The target is a CENP-V/GFA domain-containing protein from Gammaproteobacteria.

Target sequence: MKGQCHCGNVKLEIPEVTETGTSCNCSVCSRYGAIWGYFTKADVTLTIGDGGLSSYCYGDKSISFNFCKVCGGLTHYSSTTHGAGERLAVNYRMFGPDVLEQIRIRHFDGAATWKYLD

Starting nanobody, numbered sequentially along the chain: QVQLVESGGGLVQAGDSLRLSCAASGRFFYVYDMGWFRQALGKEREFVAVISFNGGKTYYTDSVKGRFTISRDNAKNTVYLQMNSLKPEDTAVYYCARGAGPFGGLLVDPNGADYWGQGTQVTVSS

Folding the sequences together gives this model.
């Protein structure tokens, strides 16, 4: 299953679509409208073009949000060395509306309670 | 399609041990936290134990600490609950749960689960 940012500079390949995805209302995630699919770094093939990535760490700095430097799309986040993990989450918005229709979206309150609401 | 199937329940006497198993179907078992909950007759479903996706962290409700051990085998897509020194108060239907994401501590809340098993009865007589 393949996805990309709008301009194609960042390409992602996952082995298959997960059954659920997460919509988080925290300040970063809500501004981009991200729908997270959880994988490991070994599961996801990233191809980063000449345009490169921009990265942003927020909160406890355990994860790094990654953006296409050309079109600004939030494509994925990954564990930092501070986070000490193998986690990589893809933004399912990079895979288009047909993929989004296959997943059950769970709503996570990252802004306040740190709990799933549904 | 994800299915969770519990086994290993039964009728035992106080002080006995049981080992529950939960076989998970579907791909990506290794990316999800797994947990055990229980529901006694007339009570709400309550958190028992949770194990993180890589097995690195475990969480237990206070009443089972030191007696129950949660573990997982990602090669077999299975999570276990070893229950030692069983008490009549442990009598309940035990449910396996799969977390919605990698937030291990969050599966202590039932809303953190995406999928539930059918349950297995554990009855501890005095």
């Amino acid at each position: 299953m393949k996805g990309q940012c709008h301009c194609g500079n960042v390409k992602l390949e996952i082995p298959e679509v997960t059954e659920t995805g997460t919509s988080c209302n925290c300040s970063v995630c809500s501004r981009y409208g991200a729908i997270w699919g959880y994988f490991t770094k070994a599961d996801v093939t990233l191809t980063i073009g000449d345009g490169g990535l921009s990265s942003y760490c927020y909160g406890d700095k355990s994860i790094s949000f990654n953006f296409c430097k050309v079109c600004g799309g939030l494509t994925h986040y990954s564990s930092t060395t501070h986070g000490a993990g193998e986690r990589l989450a893809v933004n399912y918005r990079m895979f288009g509306p047909d993929v989004l229709e296959q997943i059950r979206i769970r709503h996570f309150d990252g802004a306040a309670t740190w709990k799933y609401l549904d | 399609q994800v299915q969770l199937v519990e086994s290993g329940g039964g009728l035992v006497q106080a002080g006995d041990s049981l080992r529950l198993s939960c076989a998970a179907s579907g791909r990506f078992f290794y990316v999800y936290d797994m947990g055990w909950f229980r529901q006694a007759l007339g009570k709400e479903r309550e958190f028992v134990a949770v194990i993180s996706f890589n097995g690195g962290k475990t969480y237990y409700t206070d009443s089972v600490k030191g007696r129950f051990t949660i573990s997982r085998d990602n090669a077999k897509n299975t999570v276990y609950l070893q229950m030692n020194s069983l008490k009549p108060e442990d009598t309940a239907v035990y449910y396996c749960a799969r977390g919605a994401g990698p937030f291990g501590g969050l599966l202590v809340d039932p809303n953190g689960a995406d999928y539930w098993g059918q349950g297995t009865q554990v009855t501890v007589s005095s």

All structures and binding outcomes here were computed, not measured.

The first design was Asp109→Pro/Asp114→Glu, both in CDR3. Asp109 had only grazed the target's Lys115, while Asp114 had hydrogen-bonded to the target's Thr20 and Arg104 and formed a salt bridge with its Arg106. Predicted binding went sharply downward from the starting reference. The variant could not be placed reliably. Glutamate's extra carbon may have pushed the charge out of position, or proline may have distorted the loop.

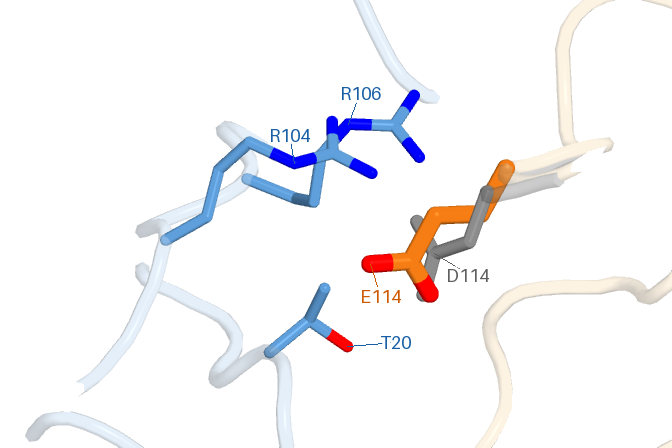
Asp114→Glu laid onto the earlier pose near Thr20, Arg104 and Arg106, with the old side chain gray, the new one orange and target residues blue. These views use one predicted model apiece and draw its polar contacts as dashes; the description keeps to bonds found in a majority of the models.

Next came Tyr32→Arg/Gly112→Ala. Tyr32 in CDR1 had brushed the target's Thr18 and Glu19, and Gly112 in CDR3 its Tyr116. Versus the reference, the variant was predicted to bind far more weakly. No dependable binding mode emerged, and such faint original contacts did not explain the loss.

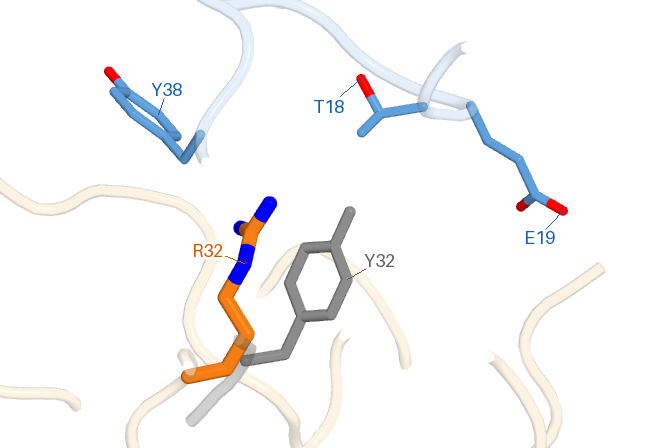
Tyr32→Arg with the target's Thr18, Glu19 and Tyr38.

Phe53→Ser/Asp109→Gly changed a CDR2 ring that had rested against the target's Arg87, along with the aspartate near its Lys115. With these swaps, the nanobody was expected to bind much worse, and the reference stayed. Its placement was uncertain. Serine probably could not replace a ring's broad contact with arginine, though glycine might also have loosened CDR3.

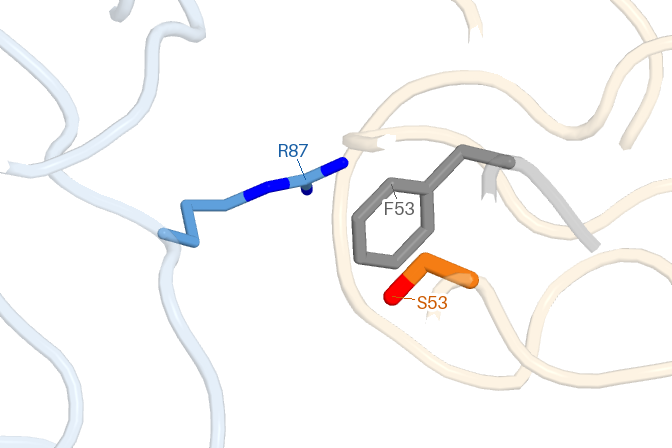
Phe53→Ser with the target's Arg87.

Ala100→Ser/Ala113→Leu altered two small CDR3 residues. Ala100 had sat against the target's Tyr116, and Ala113 had hydrogen-bonded through its backbone to the target's Arg106. Against the reference, the pair was predicted to make a poorer binder. Without a trustworthy complex, I could only suspect that added polarity or bulk fitted badly here.

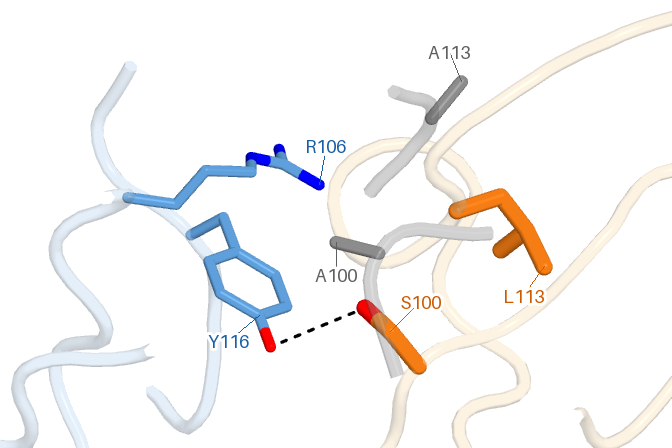
Ala100→Ser/Ala113→Leu with the target's Arg106 and Tyr116.

In Phe103→Tyr/Leu106→Asp, both original CDR3 residues had leaned on the target's Phe108, with Leu106 also reaching its Trp114. Modelled recognition deteriorated severely, leaving the reference in place. The prediction settled on no clear arrangement. A carboxylate would plausibly suit that aromatic patch poorly, but the added hydroxyl could have contributed.

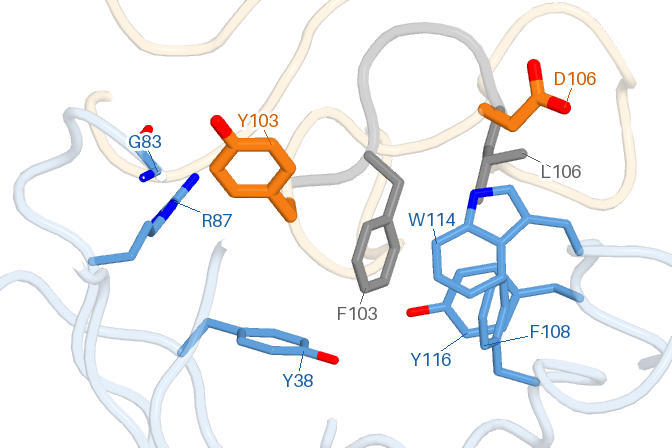
Phe103→Tyr/Leu106→Asp laid onto the earlier pose, with target residues including Phe108 and Trp114.

Val31→Tyr/Gly112→Trp introduced two rings. Val31 in CDR1 had contacted the target's Phe39 and made a backbone hydrogen bond to its Arg87, while Gly112 had scarcely reached its Tyr116. The variant showed better predicted binding and became the reference.

Tyr31 kept both interactions, extended to the target's Thr40 and Asp43, and hydrogen-bonded to the latter. Trp112 lay against the target's Trp114 and Tyr116 and made a backbone hydrogen bond to its Arg106. Nearby contacts shuffled, with the binder's Phe28 leaving the target's Phe39. The larger rings probably covered surface the small residues had left open, though their contributions could not be separated.

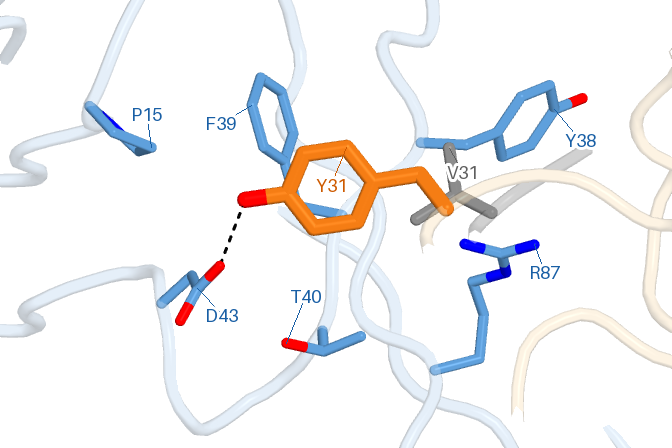
Val31→Tyr with target residues including Phe39, Thr40, Asp43 and Arg87.

The following design was Tyr30→His/Gly104→Asn. By then Tyr30 in CDR1 only skimmed the target's Thr40, and Gly104 in CDR3 had no consistent partner. Predicted binding moved upward, so both swaps were carried forward.

His30 hydrogen-bonded to the target's Asp43 as Tyr31 gave up that bond, and Asn104 met the target's Trp114. The whole pose shifted, bringing the binder's Ala100 against the target's Arg106 and Tyr116 and drawing its Val2 away from the target's Glu19. The gain may have come from this reseating as much as from either side chain.

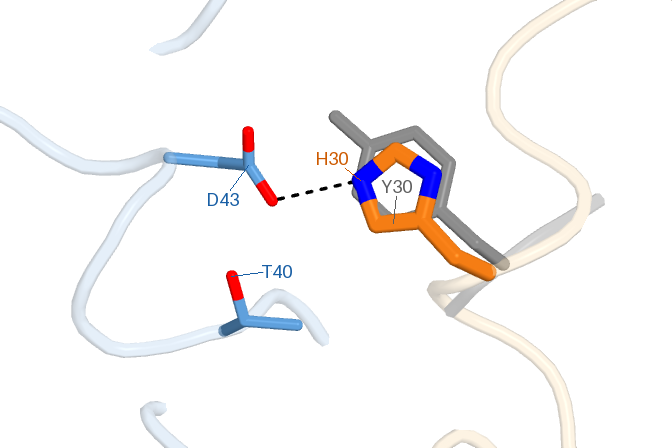
Tyr30→His with the target's Thr40 and Asp43.

Lys57→His/Asp114→Phe paired a CDR2 residue at the fringe of the target's Gly83 with the aspartate that now bonded to the target's Thr20, Arg104 and Arg106. This variant was computed to bind far more weakly than the reference and was dropped. It had no credible docking position. Phenylalanine could supply neither the hydrogen bond nor the salt bridges, making it the likelier cause.

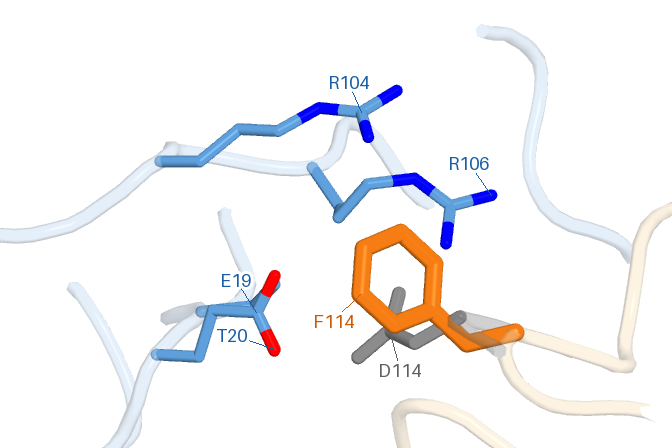
Asp114→Phe with the target's Glu19, Thr20, Arg104 and Arg106.

Leu106→Arg/Leu107→Arg added two positive charges to CDR3. The binder's Leu106 no longer held a lasting contact, and Leu107 lay just within reach of the target's Lys115. With both swaps, the nanobody was expected to bind better, and it took over as the reference.

The binder's new Arg106 settled against the target's Trp114, while Arg107 found no regular partner. Arginine's flat, positive end suits the face of a tryptophan ring, which would also fit the earlier loss with aspartate here. Neither swap was tested alone, however.

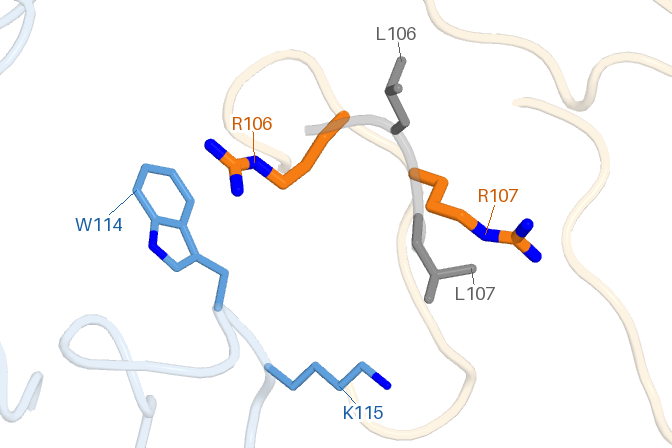
Leu106→Arg/Leu107→Arg with the target's Trp114 and Lys115.

Then came Phe28→Leu/Asn54→Ser. Phe28 in CDR1 had covered the target's Pro15 and Glu16, and Asn54 in CDR2 had lightly brushed its Gly85 and Glu86. The pair was predicted to leave binding about unchanged, and was not kept. Leu28 retained only the Glu16 contact, Ser54 stayed marginal, and the binder's Phe53 picked up the target's Gly85. The ring at position 28 seemed dispensable.

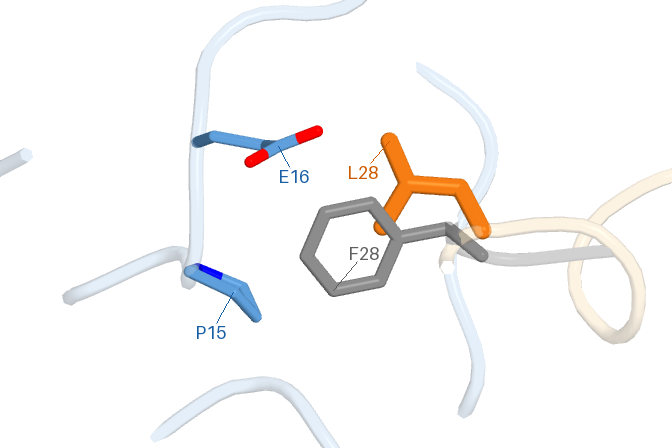
Phe28→Leu with the target's Pro15 and Glu16.

Asp33→Tyr/Asp114→Glu replaced two salt-bridging residues. Asp33 in CDR1 had paired with the target's Arg87, and Asp114 with its Arg104 and Arg106, besides bonding to its Thr20. Predicted recognition deteriorated greatly, so the reference stood. No convincing complex was obtained. Tyrosine removed one charge outright, and this second loss involving Glu114 suggested that charge alone might not suffice at that position.

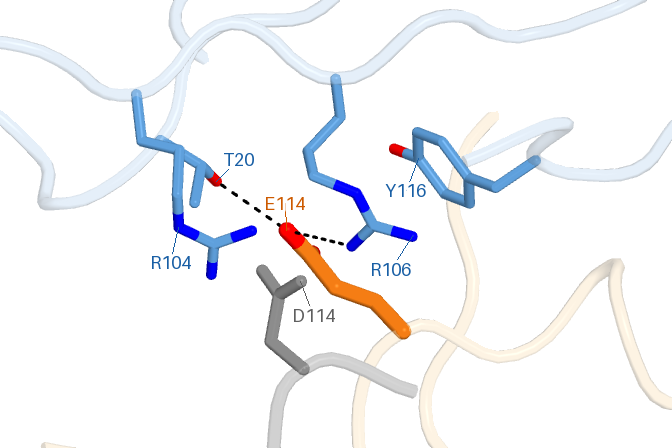
Asp114→Glu with the target's Thr20, Arg104, Arg106 and Tyr116.

Arg27→Thr/Phe28→Gln changed neighbours in CDR1. Arg27 had formed a salt bridge with the target's Glu16, and Phe28 had lain across its Pro15 and Glu16. The variant showed better modelled binding and replaced the reference.

Thr27 merely grazed the target's Glu19, and Gln28 stayed against its Glu16. Meanwhile, the binder's Tyr31 left the target's Thr40 to contact and hydrogen-bond with Glu16. The swaps may have made room for that tyrosine, offsetting the lost salt bridge.

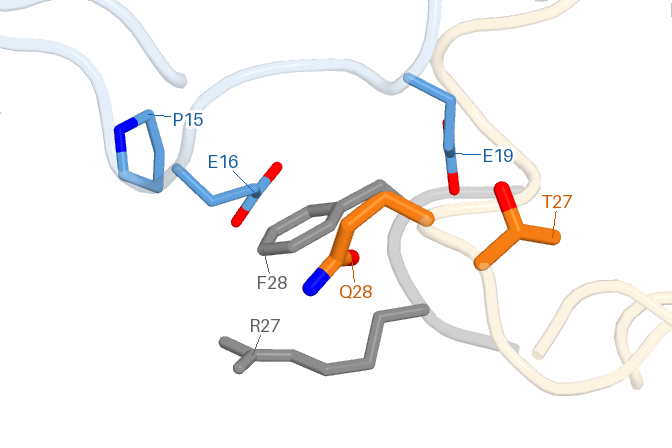
Arg27→Thr/Phe28→Gln with the target's Pro15, Glu16 and Glu19.

In Asn111→Val/Trp112→Asp, both original CDR3 residues had pressed against the target's Tyr116. Asn111 had also hydrogen-bonded to that residue's backbone and, through its own backbone, to the target's Arg106. Predicted binding went steeply downward, and the design was set aside.

Many contacts survived. Val111 kept the backbone bond and reached the target's Asp118, Asp112 took over the bond to Tyr116, and Asp109 gained a salt bridge with the target's Lys115. But the target's Arg106 lost its salt bridge with Asp114 and its contact with Ala100. Those losses, with the removal of tryptophan's broad surface, probably outweighed the additions.

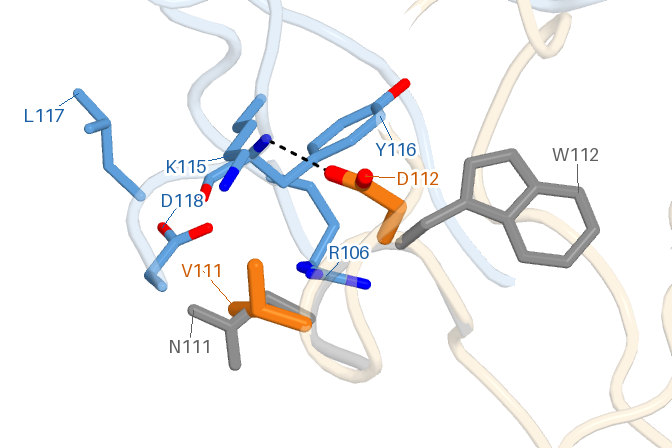
Asn111→Val/Trp112→Asp with target residues including Arg106, Tyr116 and Asp118.

Asn104→Phe/Asp109→Glu lengthened CDR3 side chains that had contacted the target's Trp114 and Lys115, respectively. The variant and the reference were predicted to bind about equally, so the reference remained. Phe104 reached the target's Phe108 as well as Trp114, Glu109 stayed against Lys115, and the binder's Asn111 gained a hydrogen bond to the backbone of the target's Asp118. Why the extra contacts brought no clear benefit was not evident.

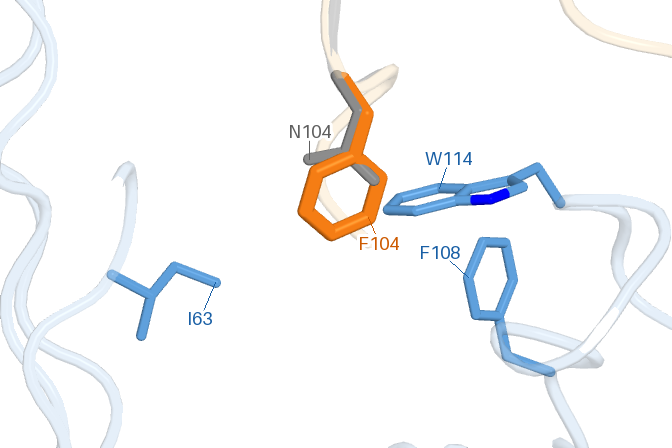
Asn104→Phe with the target's Ile63, Phe108 and Trp114.

Gly101→Tyr/Asp114→Pro also targeted CDR3. Gly101 had made a backbone hydrogen bond to the target's Tyr116, and Asp114 had held its Thr20 and Arg106. With these swaps, the nanobody was expected to bind much worse than the reference. Its position on the target was unresolved. Proline removed the carboxylate and constrained the backbone, while tyrosine may have crowded a spot suited to glycine.

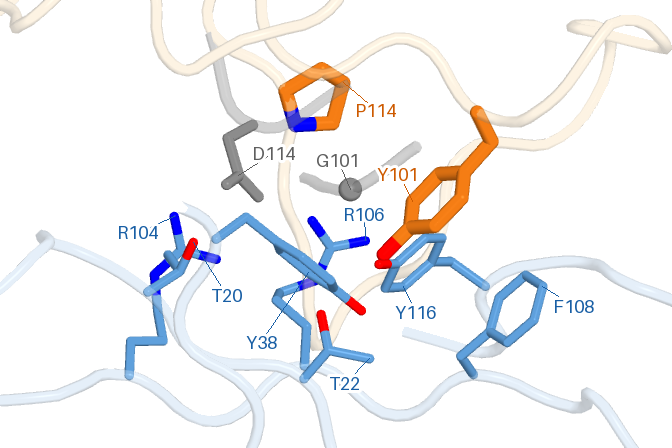
Gly101→Tyr/Asp114→Pro laid onto the earlier pose, with target residues including Thr20, Arg106 and Tyr116.

The best design overall carried Arg27→Thr/Phe28→Gln/Tyr30→His/Val31→Tyr/Gly104→Asn/Leu106→Arg/Leu107→Arg/Gly112→Trp. It had a confidently modelled interface and was predicted to bind far better than the start.

Final sequence: QVQLVESGGGLVQAGDSLRLSCAASGTQFHYYDMGWFRQALGKEREFVAVISFNGGKTYYTDSVKGRFTISRDNAKNTVYLQMNSLKPEDTAVYYCARGAGPFNGRRVDPNWADYWGQGTQVTVSS

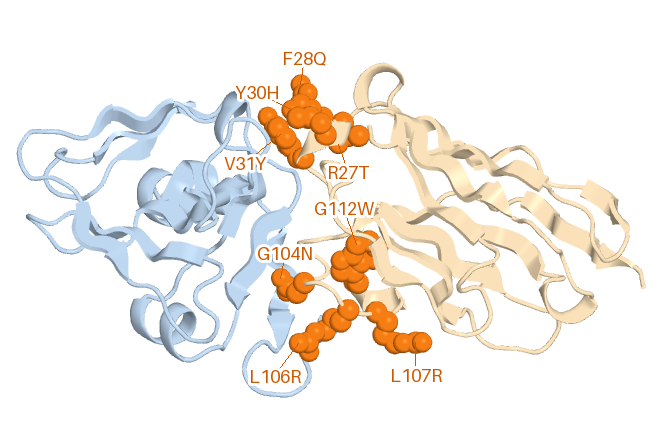
The final complex, with the target pale blue, the binder pale orange and side chains that differ from the start as orange spheres.

The predictions favored keeping the binder's charged anchors: Asp114 at the target's Thr20 and Arg106, Asp33 at its Arg87, and the untested Arg98 at its Glu19. Every design replacing Asp114 fared far worse, even with glutamate, although each carried a second swap.

Around the target's Trp114 and Tyr116, they favored tryptophan at binder position 112, arginine at 106 and asparagine at 111, with small residues retained at 100, 101 and 113. Position 104 accepted asparagine or phenylalanine. In CDR1, they favored Tyr31 spanning the target's Glu16, Phe39 and Asp43, His30 bonding to Asp43, and Thr27 and Gln28 alongside. The binder's Tyr32 and Phe53 were best left in place, at the target's Glu19 and Arg87 respectively.

With the caveat that all swaps came in pairs, the predictions argued against aspartate at binder positions 106 or 112, proline or glycine at 109, and trading away an anchoring salt bridge for extra contacts nearby.